Designing a minibinder for glycerol dehydratase

The target is a protein chain from the glycerol dehydratase of Eubacteriales, possibly just one domain of it.

Target sequence: MENQRKVSIMIYINENIKDLRKIEEVTYGIEEEGIPYTIVRSKEKLLVDLATLASMESKLDVGIGIDENFNAALYYAKLPEDYLLFKRELTYRLEDARTLGANAACMVKGVPFKMEGGSQ

Starting binder, 66 residues: MDIEKLLIELIKAMAEEDKERVGQLLFQLYIAVKNGQKEEALKRAEQYKKERGDEYVEKIIEFLRQ

Structure prediction before any mutation:
């Protein structure tokens, strides 16, 4: 049976999100690493559900979930439990959104994660 | 990749219930397996199990064998 999953990082955002600018910043982080992505609006409200569902729909096994309060997280479909990677709140720093996207791409590439945030 | 250090940090993160760090370390372990370190990781995890009988290392061995 042919698999209908996309060859891209899947980004599942809660359907109530209206301001897409923070979502775009995540996608810029992915684009900088040269990895394709697909955005899907979802009725799921829980961050863990958004991230895990996204990862299961990705042929690259990488999902990003973003809930209605702009909490975001990565998930890798091959992990045995719902271990969210990099759970971050995107409301305060666009740099966190960009780094989250870059780290999703790093998962696809199998390379070390980027250092997060501004250092002190 | 230093498998022994990775395993020690993973066990510690599991014991501390630091789920985000567990996820990051499990992913790093998965990558090490794909890069040819599966047998080394299993050998070290089995030895850790014999020395300490840790419930967390059992889960790691199960993960490595899938």
């Amino acid at each position: 049976m042919e698999n209908q999953r996309k060859v891209s990082i899947m980004i599942y955002i809660n359907e109530n999100i209206k301001d897409l600018r923070k979502i775009e910043e995540v996608t810029y982080g992915i684009e900088e690493e040269g990895i394709p992505y697909t955005i899907v609006r979802s009725k799921e409200k829980l961050l863990v559900d958004l991230a895990t569902l996204a990862s299961m729909e990705s042929k690259l096994d990488v999902g990003i979930g973003i809930d209605e309060n702009f909490n975001a997280a990565l998930y890798y479909a091959k992990l045995p439990e719902d271990y969210l990677l990099f759970k971050r709140e995107l409301t305060y720093r666009l740099e966190d959104a960009r780094t989250l996207g870059a780290n999703a791409a790093c998962m696809v590439k199998g390379v070390p994660f980027k250092m997060e945030g501004g250092s002190q | 990749m230093d498998i022994e250090k990775l395993l020690i940090e993973l066990i510690k993160a599991m014991a501390e219930e630091d789920k985000e760090r567990v996820g990051q370390l499990l992913f790093q372990l998965y990558i090490a397996v794909k890069n040819g370190q599966k047998e080394e990781a299993l050998k070290r995890a089995e030895q850790y199990k014999k020395e300490r009988g840790d419930e967390y290392v059992e889960k790691i061995i199960e993960f490595l064998r899938q």

The site consists mostly of loops, running from target K78 to F86 and from G110 to F113, along with Y76 on a strand, M107 to K109 on a helix, and nearby D61. The binder faces it mainly with its second helix. All structures and binding effects here come from computation, and none has been measured in a laboratory.

1. What does F27H+Y30V do to the starting design? Binder F27 rests against target Y76, M107 and F113, while binder Y30 lies against target Y76 and K78. The candidate ranks far lower, with no reliable placement on the target. Shrinking both aromatic side chains probably removes too much nonpolar contact, though their effects cannot be separated.

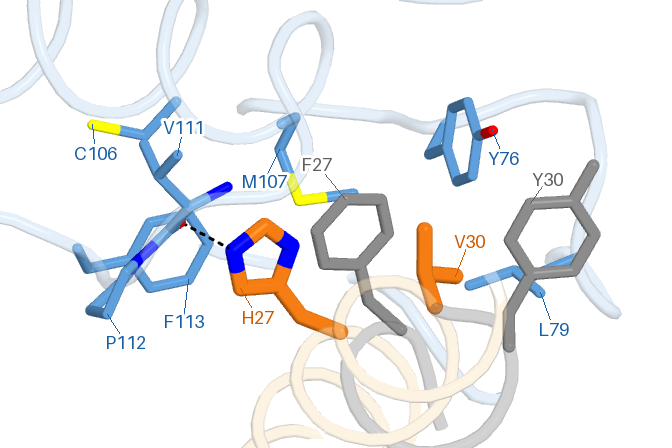
F27H+Y30V near target Y76, M107 and F113, with old side chains in gray, new ones in orange and target residues in blue. Only one of the repeated predictions is pictured each time, with dashes for its possible hydrogen bonds; the text follows the consensus of the predictions, so the two can differ.

2. How does E20A+F27L compare? Alongside the same phenylalanine, this changes binder E20, which touches target L85 and F86, hydrogen bonds to the K87 backbone and forms a salt bridge with R88. The pair is predicted to be very harmful, and no convincing complex emerges. Alanine cannot make those polar contacts, and leucine, though hydrophobic, may be a poor substitute for a flat ring.

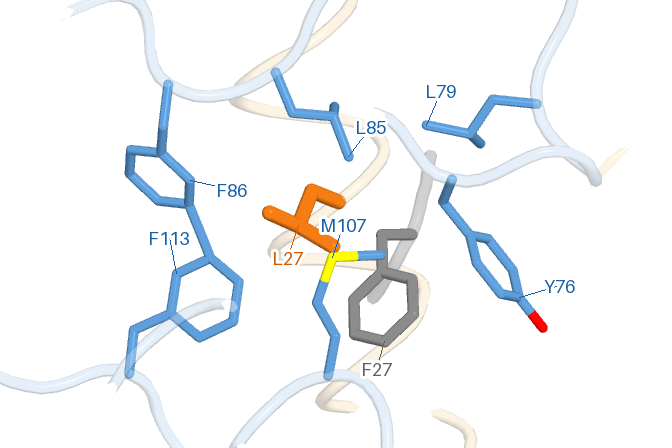
F27L beside target Y76, M107 and F113.

3. What about Q24M+F27H? Binder Q24 sits against target L85 and F86, one helical turn from F27. This candidate scores far below the starting design, and its position is uncertain. Changing F27 is common to all the candidates up to here, which makes it the likeliest cause, although it is never tested alone.

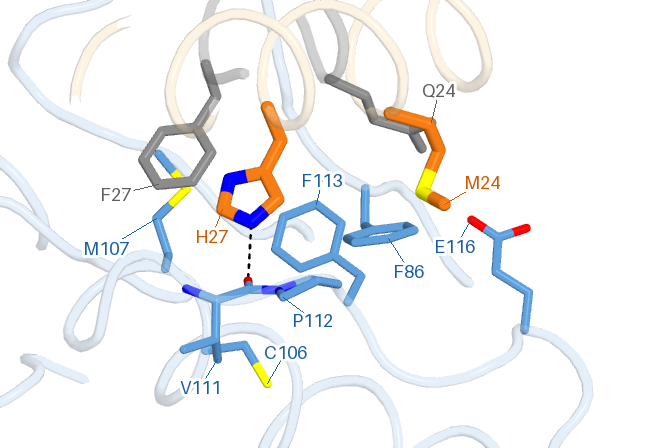
Q24M+F27H near target F86, M107 and F113.

4. Does D54N make a difference? Binder D54 is in a loop and has no lasting contact with the target. The substitution is predicted to be harmless, with no real gain, so the starting design stays. The asparagine is equally uninvolved, which probably explains why removing the charge matters so little.

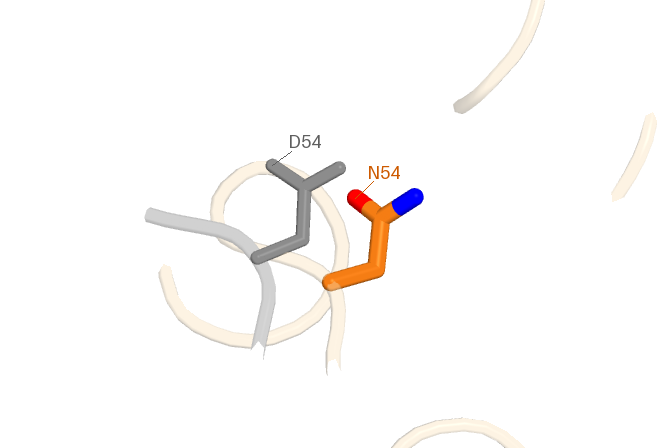
D54N, with no target residue close enough to be drawn.

5. What comes of G23A+Y30D+K59H? Binder G23 only grazes target L79, Y83 and L85, binder Y30 lies against target Y76 and K78, and K59 on the binder's fourth helix has no stable contact. The candidate ranks higher and becomes the best design so far. The binder shifts, with A23 settling against target L79 and L85. Binder D30 gains a salt bridge to target K78 and a hydrogen bond to Y76, despite approaching the negatively charged D61, while H59 makes no lasting contact. Elsewhere, binder K19 gains hydrogen bonds to target Y83 and L84, and binder Q24 gains one to the V111 backbone, but binder E20 loses its links to target K87 and R88. The added methyl group and charge pairing are both plausible contributors.

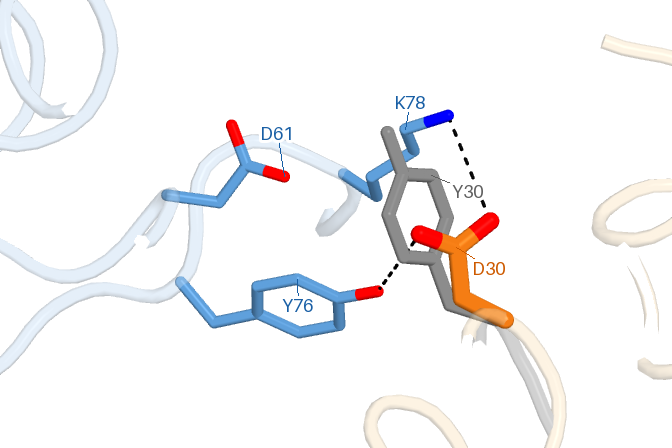
Y30D near target D61, Y76 and K78, with the old binder overlaid on the new pose.

6. What happens with K34E? In the best design so far, binder K34 forms a salt bridge with target D61. The candidate scores far below that design and has no dependable binding pose. Reversing the charge likely turns attraction into repulsion, at a spot where binder D30 already brings negative charge close to target D61.

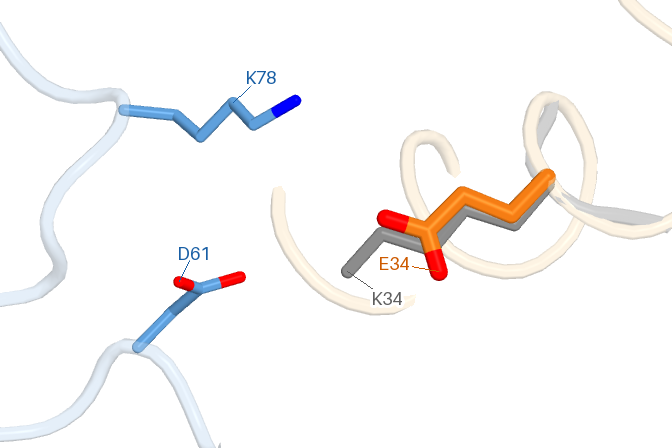
K34E near target D61 and K78, overlaid on the earlier design's pose.

7. Where does K19R+F63Q rank? Binder K19 touches target Y83 and L85 and hydrogen bonds with Y83 and the L84 backbone, while binder F63 leans on target Y76 and K78. The candidate ranks far higher, and both substitutions are carried forward. R19 lies along target Y83 and hydrogen bonds to the backbones of D82 and L84, while Q63 keeps the contact with K78. Binder V22 and L26 now reach target L79, A23 reaches M107, and D30 is no longer close to D61, although binder E20 gives up some contacts. Arginine's branched tip may suit the loop's backbone carbonyls, and glutamine may let the helices sit closer to the target, but the gain belongs to the pair.

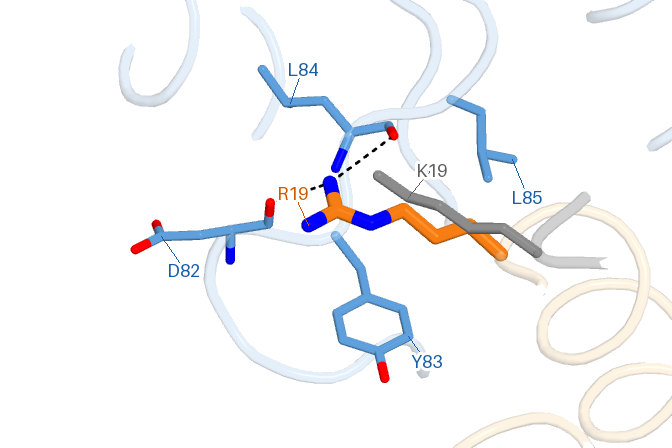
K19R beside target D82, Y83, L84 and L85.

8. How does R19K+D30E+Q63D fare? Binder R19 holds the target loop from D82 to L84, D30 pairs with target K78, and Q63 touches that same lysine. The combination is predicted to be very harmful, leaving the binder without a clear placement. Lysine offers fewer hydrogen bond donors than arginine, and the acidic replacements alter reach and charge around K78. Earlier designs did dock with K19, so it may not be the whole explanation.

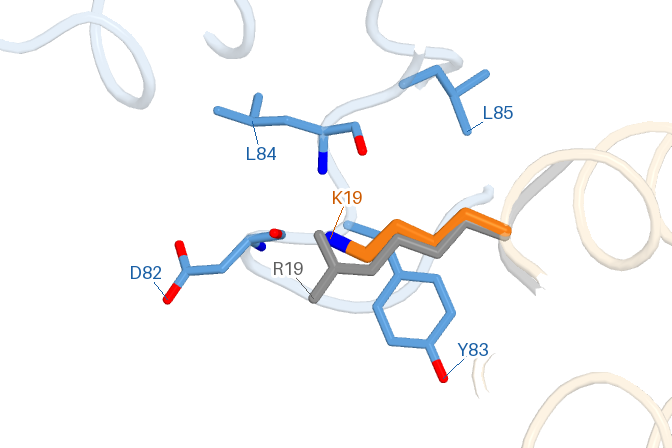
R19K near target D82 to L85, overlaid on the earlier design's pose.

9. And R19K+D30K+H59K? Besides R19 on the loop and D30 at target K78, this alters binder H59, which now touches target P80 and hydrogen bonds to the K78 backbone. The result ranks far lower, and the model finds no trustworthy complex. A lysine at binder position 30 would face a like charge on target K78, a plausible penalty on top of the other two changes.

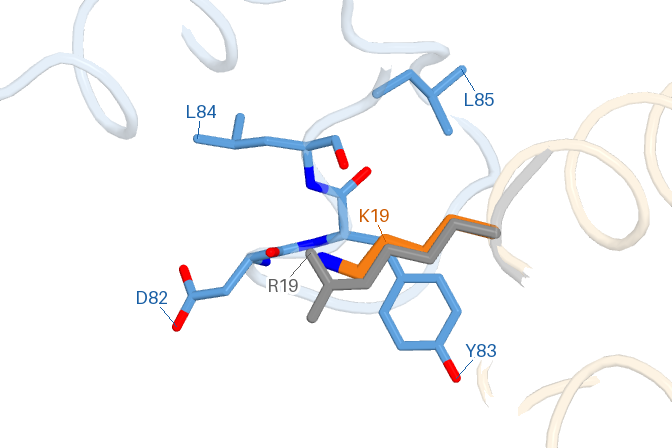
R19K alongside target D82 to L85, superposed on the earlier design's pose.

10. What is the effect of R19G+E20D? Next to R19 and its backbone hydrogen bonds, binder E20 now rests on target F86 and F113. The candidate scores far below the best design so far, with its docking unresolved. Glycine removes the side chain that holds the loop and tends to destabilize helices, while aspartate may be too short to reach the two rings.

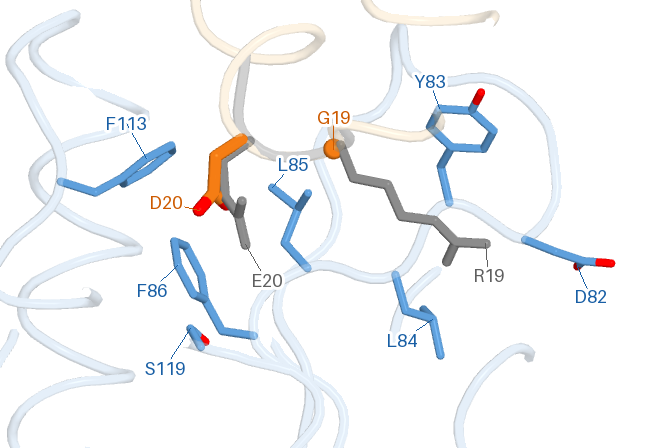
R19G+E20D near target Y83, L84, F86 and F113, overlaid on the earlier design's pose.

11. How does the target respond to R19Q+E20D+F27K? The same two neighbors change along with binder F27, which now contacts target Y76 and the stretch from M107 to G110. The trio is predicted to be very harmful and yields no credible pose. Putting a charge into the largely nonpolar space around F27 is probably costly, and both other side chains lose reach.

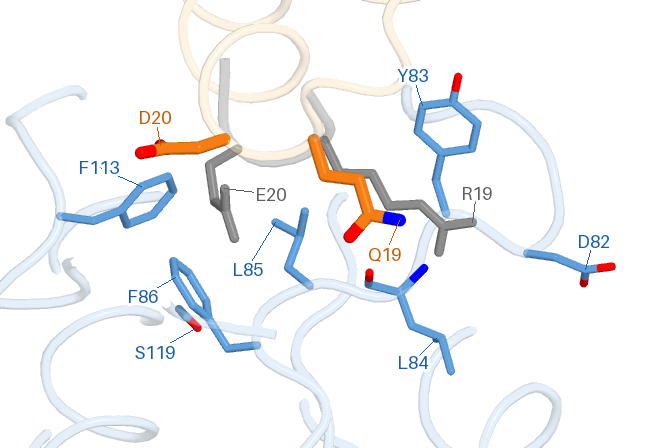
R19Q+E20D near target Y83, L84, F86 and F113, superposed on the earlier design's pose.

12. What does M14F bring? M14, on the binder's first helix, only brushes target P80 and Y83. This substitution is predicted to be helpful and gives a new best design so far. F14 sits firmly against both residues, although binder V22 loses its contact with target L79. Aromatic rings stack well with proline and tyrosine, so fuller packing is the likely reason.

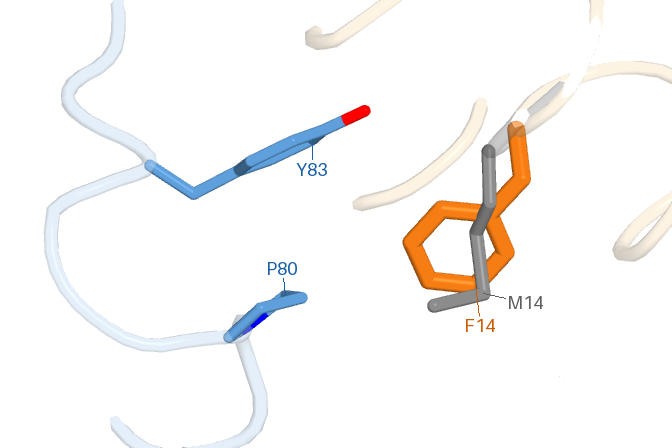
M14F beside target P80 and Y83.

13. Where does F14R+A23E+F27M land? Binder F14 covers target P80 and Y83, A23 nestles among target L79, L85 and M107, and F27 spans target Y76 and M107 to G110. The candidate ranks far lower, with no well-defined place on the target. Two hydrophobic contacts become charged at once, and glutamate seems especially ill-suited to the tight space around A23, though any of the three could contribute.

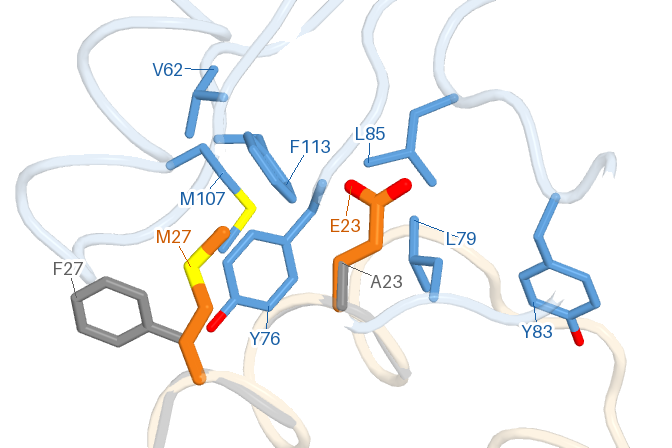
A23E+F27M near target Y76, L79, L85 and M107, overlaid on the earlier design's pose.

14. What follows from E20R+L26F? Binder E20 touches target F86 and F113, and binder L26 sits against target K78 and L79. The pair scores far below the best design so far. R20 keeps both ring contacts, reaches target Q120 and adds a salt bridge to E116, but F26 only skims target Y76, K78 and L79. Binder Q24 also loses its hydrogen bond to target V111, and binder F27 parts from Y76. The bulkier ring may unseat the helix, costing more than the salt bridge returns.

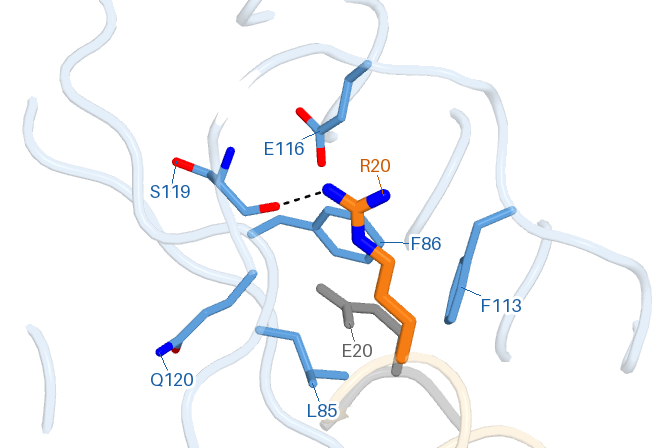
E20R near target F86, F113, E116 and Q120.

15. Does E17N matter? Binder E17, in a loop, makes only glancing contact with target Y83. The substitution is predicted to be harmless, but ranks about the same and is not kept. N17 gains a hydrogen bond to target Y83, which may add little because water can supply similar bonds at the edge of an interface.

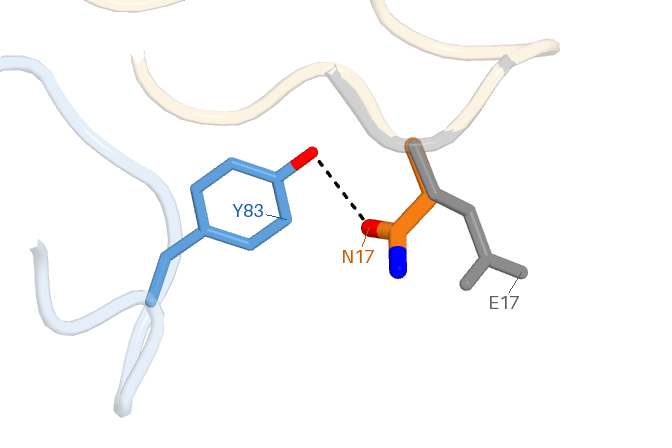
E17N beside target Y83.

16. What does H59I change? Binder H59 touches target P80 and hydrogen bonds to the K78 backbone. The candidate ranks lower. I59 still meets target P80, but its side chain cannot hydrogen bond, and binder Q63 loses contact with target K78. Histidine's ability to combine packing with a polar bond probably makes it the better fit.

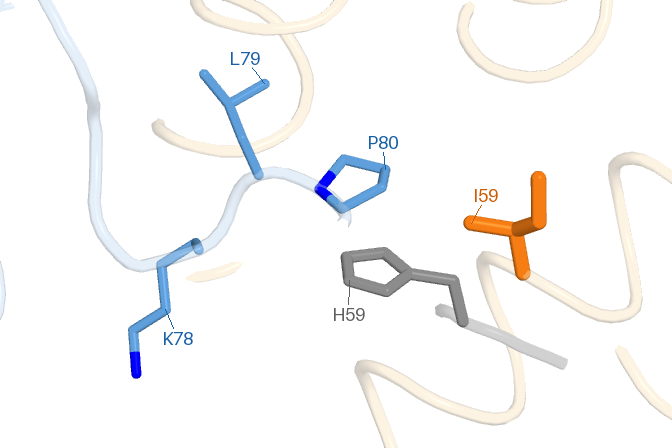
H59I near target K78, L79 and P80.

The best design overall is candidate 12, which carries M14F+K19R+G23A+Y30D+K59H+F63Q. It ranks far higher than the starting design, and its interface is predicted with confidence.

Final binder sequence: MDIEKLLIELIKAFAEEDRERVAQLLFQLDIAVKNGQKEEALKRAEQYKKERGDEYVEHIIEQLRQ

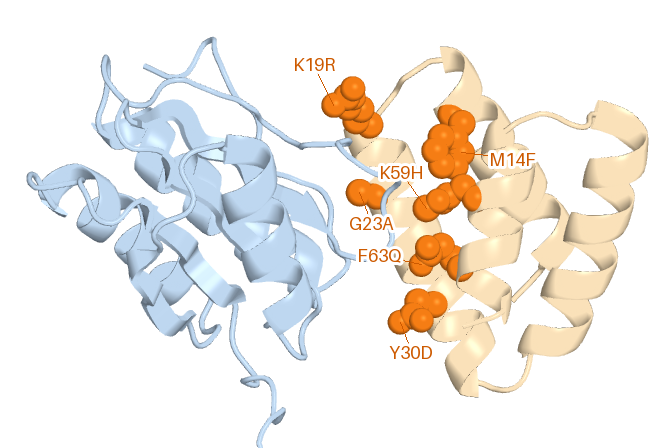
The final complex, with the target in pale blue, the binder in pale orange and side chains that differ from the start as orange spheres.

The predictions favor a nonpolar center on the binder's second helix: a small alanine at 23 among target L79, L85 and M107, leucine at 26 against K78 and L79, and phenylalanine at 27 across Y76 and M107 to G110. Another phenylalanine at binder position 14 covers target P80 and Y83, with binder V22 also touching Y83.

Around that center, they favor polar side chains with the right reach. Binder R19 lies along target Y83 and bonds to the L84 backbone, binder E20 rests on F86 and F113, and binder Q24 bonds to the V111 backbone. Target K78 is met by binder D30, H59 and Q63, even though D30 ends up near the like charge of target D61.

The clearest things to avoid are a negative charge at binder position 34 and a purely hydrophobic isoleucine at 59, each tested alone. Replacing F27, moving away from R19, enlarging L26 or putting charges into the nonpolar center also looks unfavorable, although that evidence comes only from combined substitutions.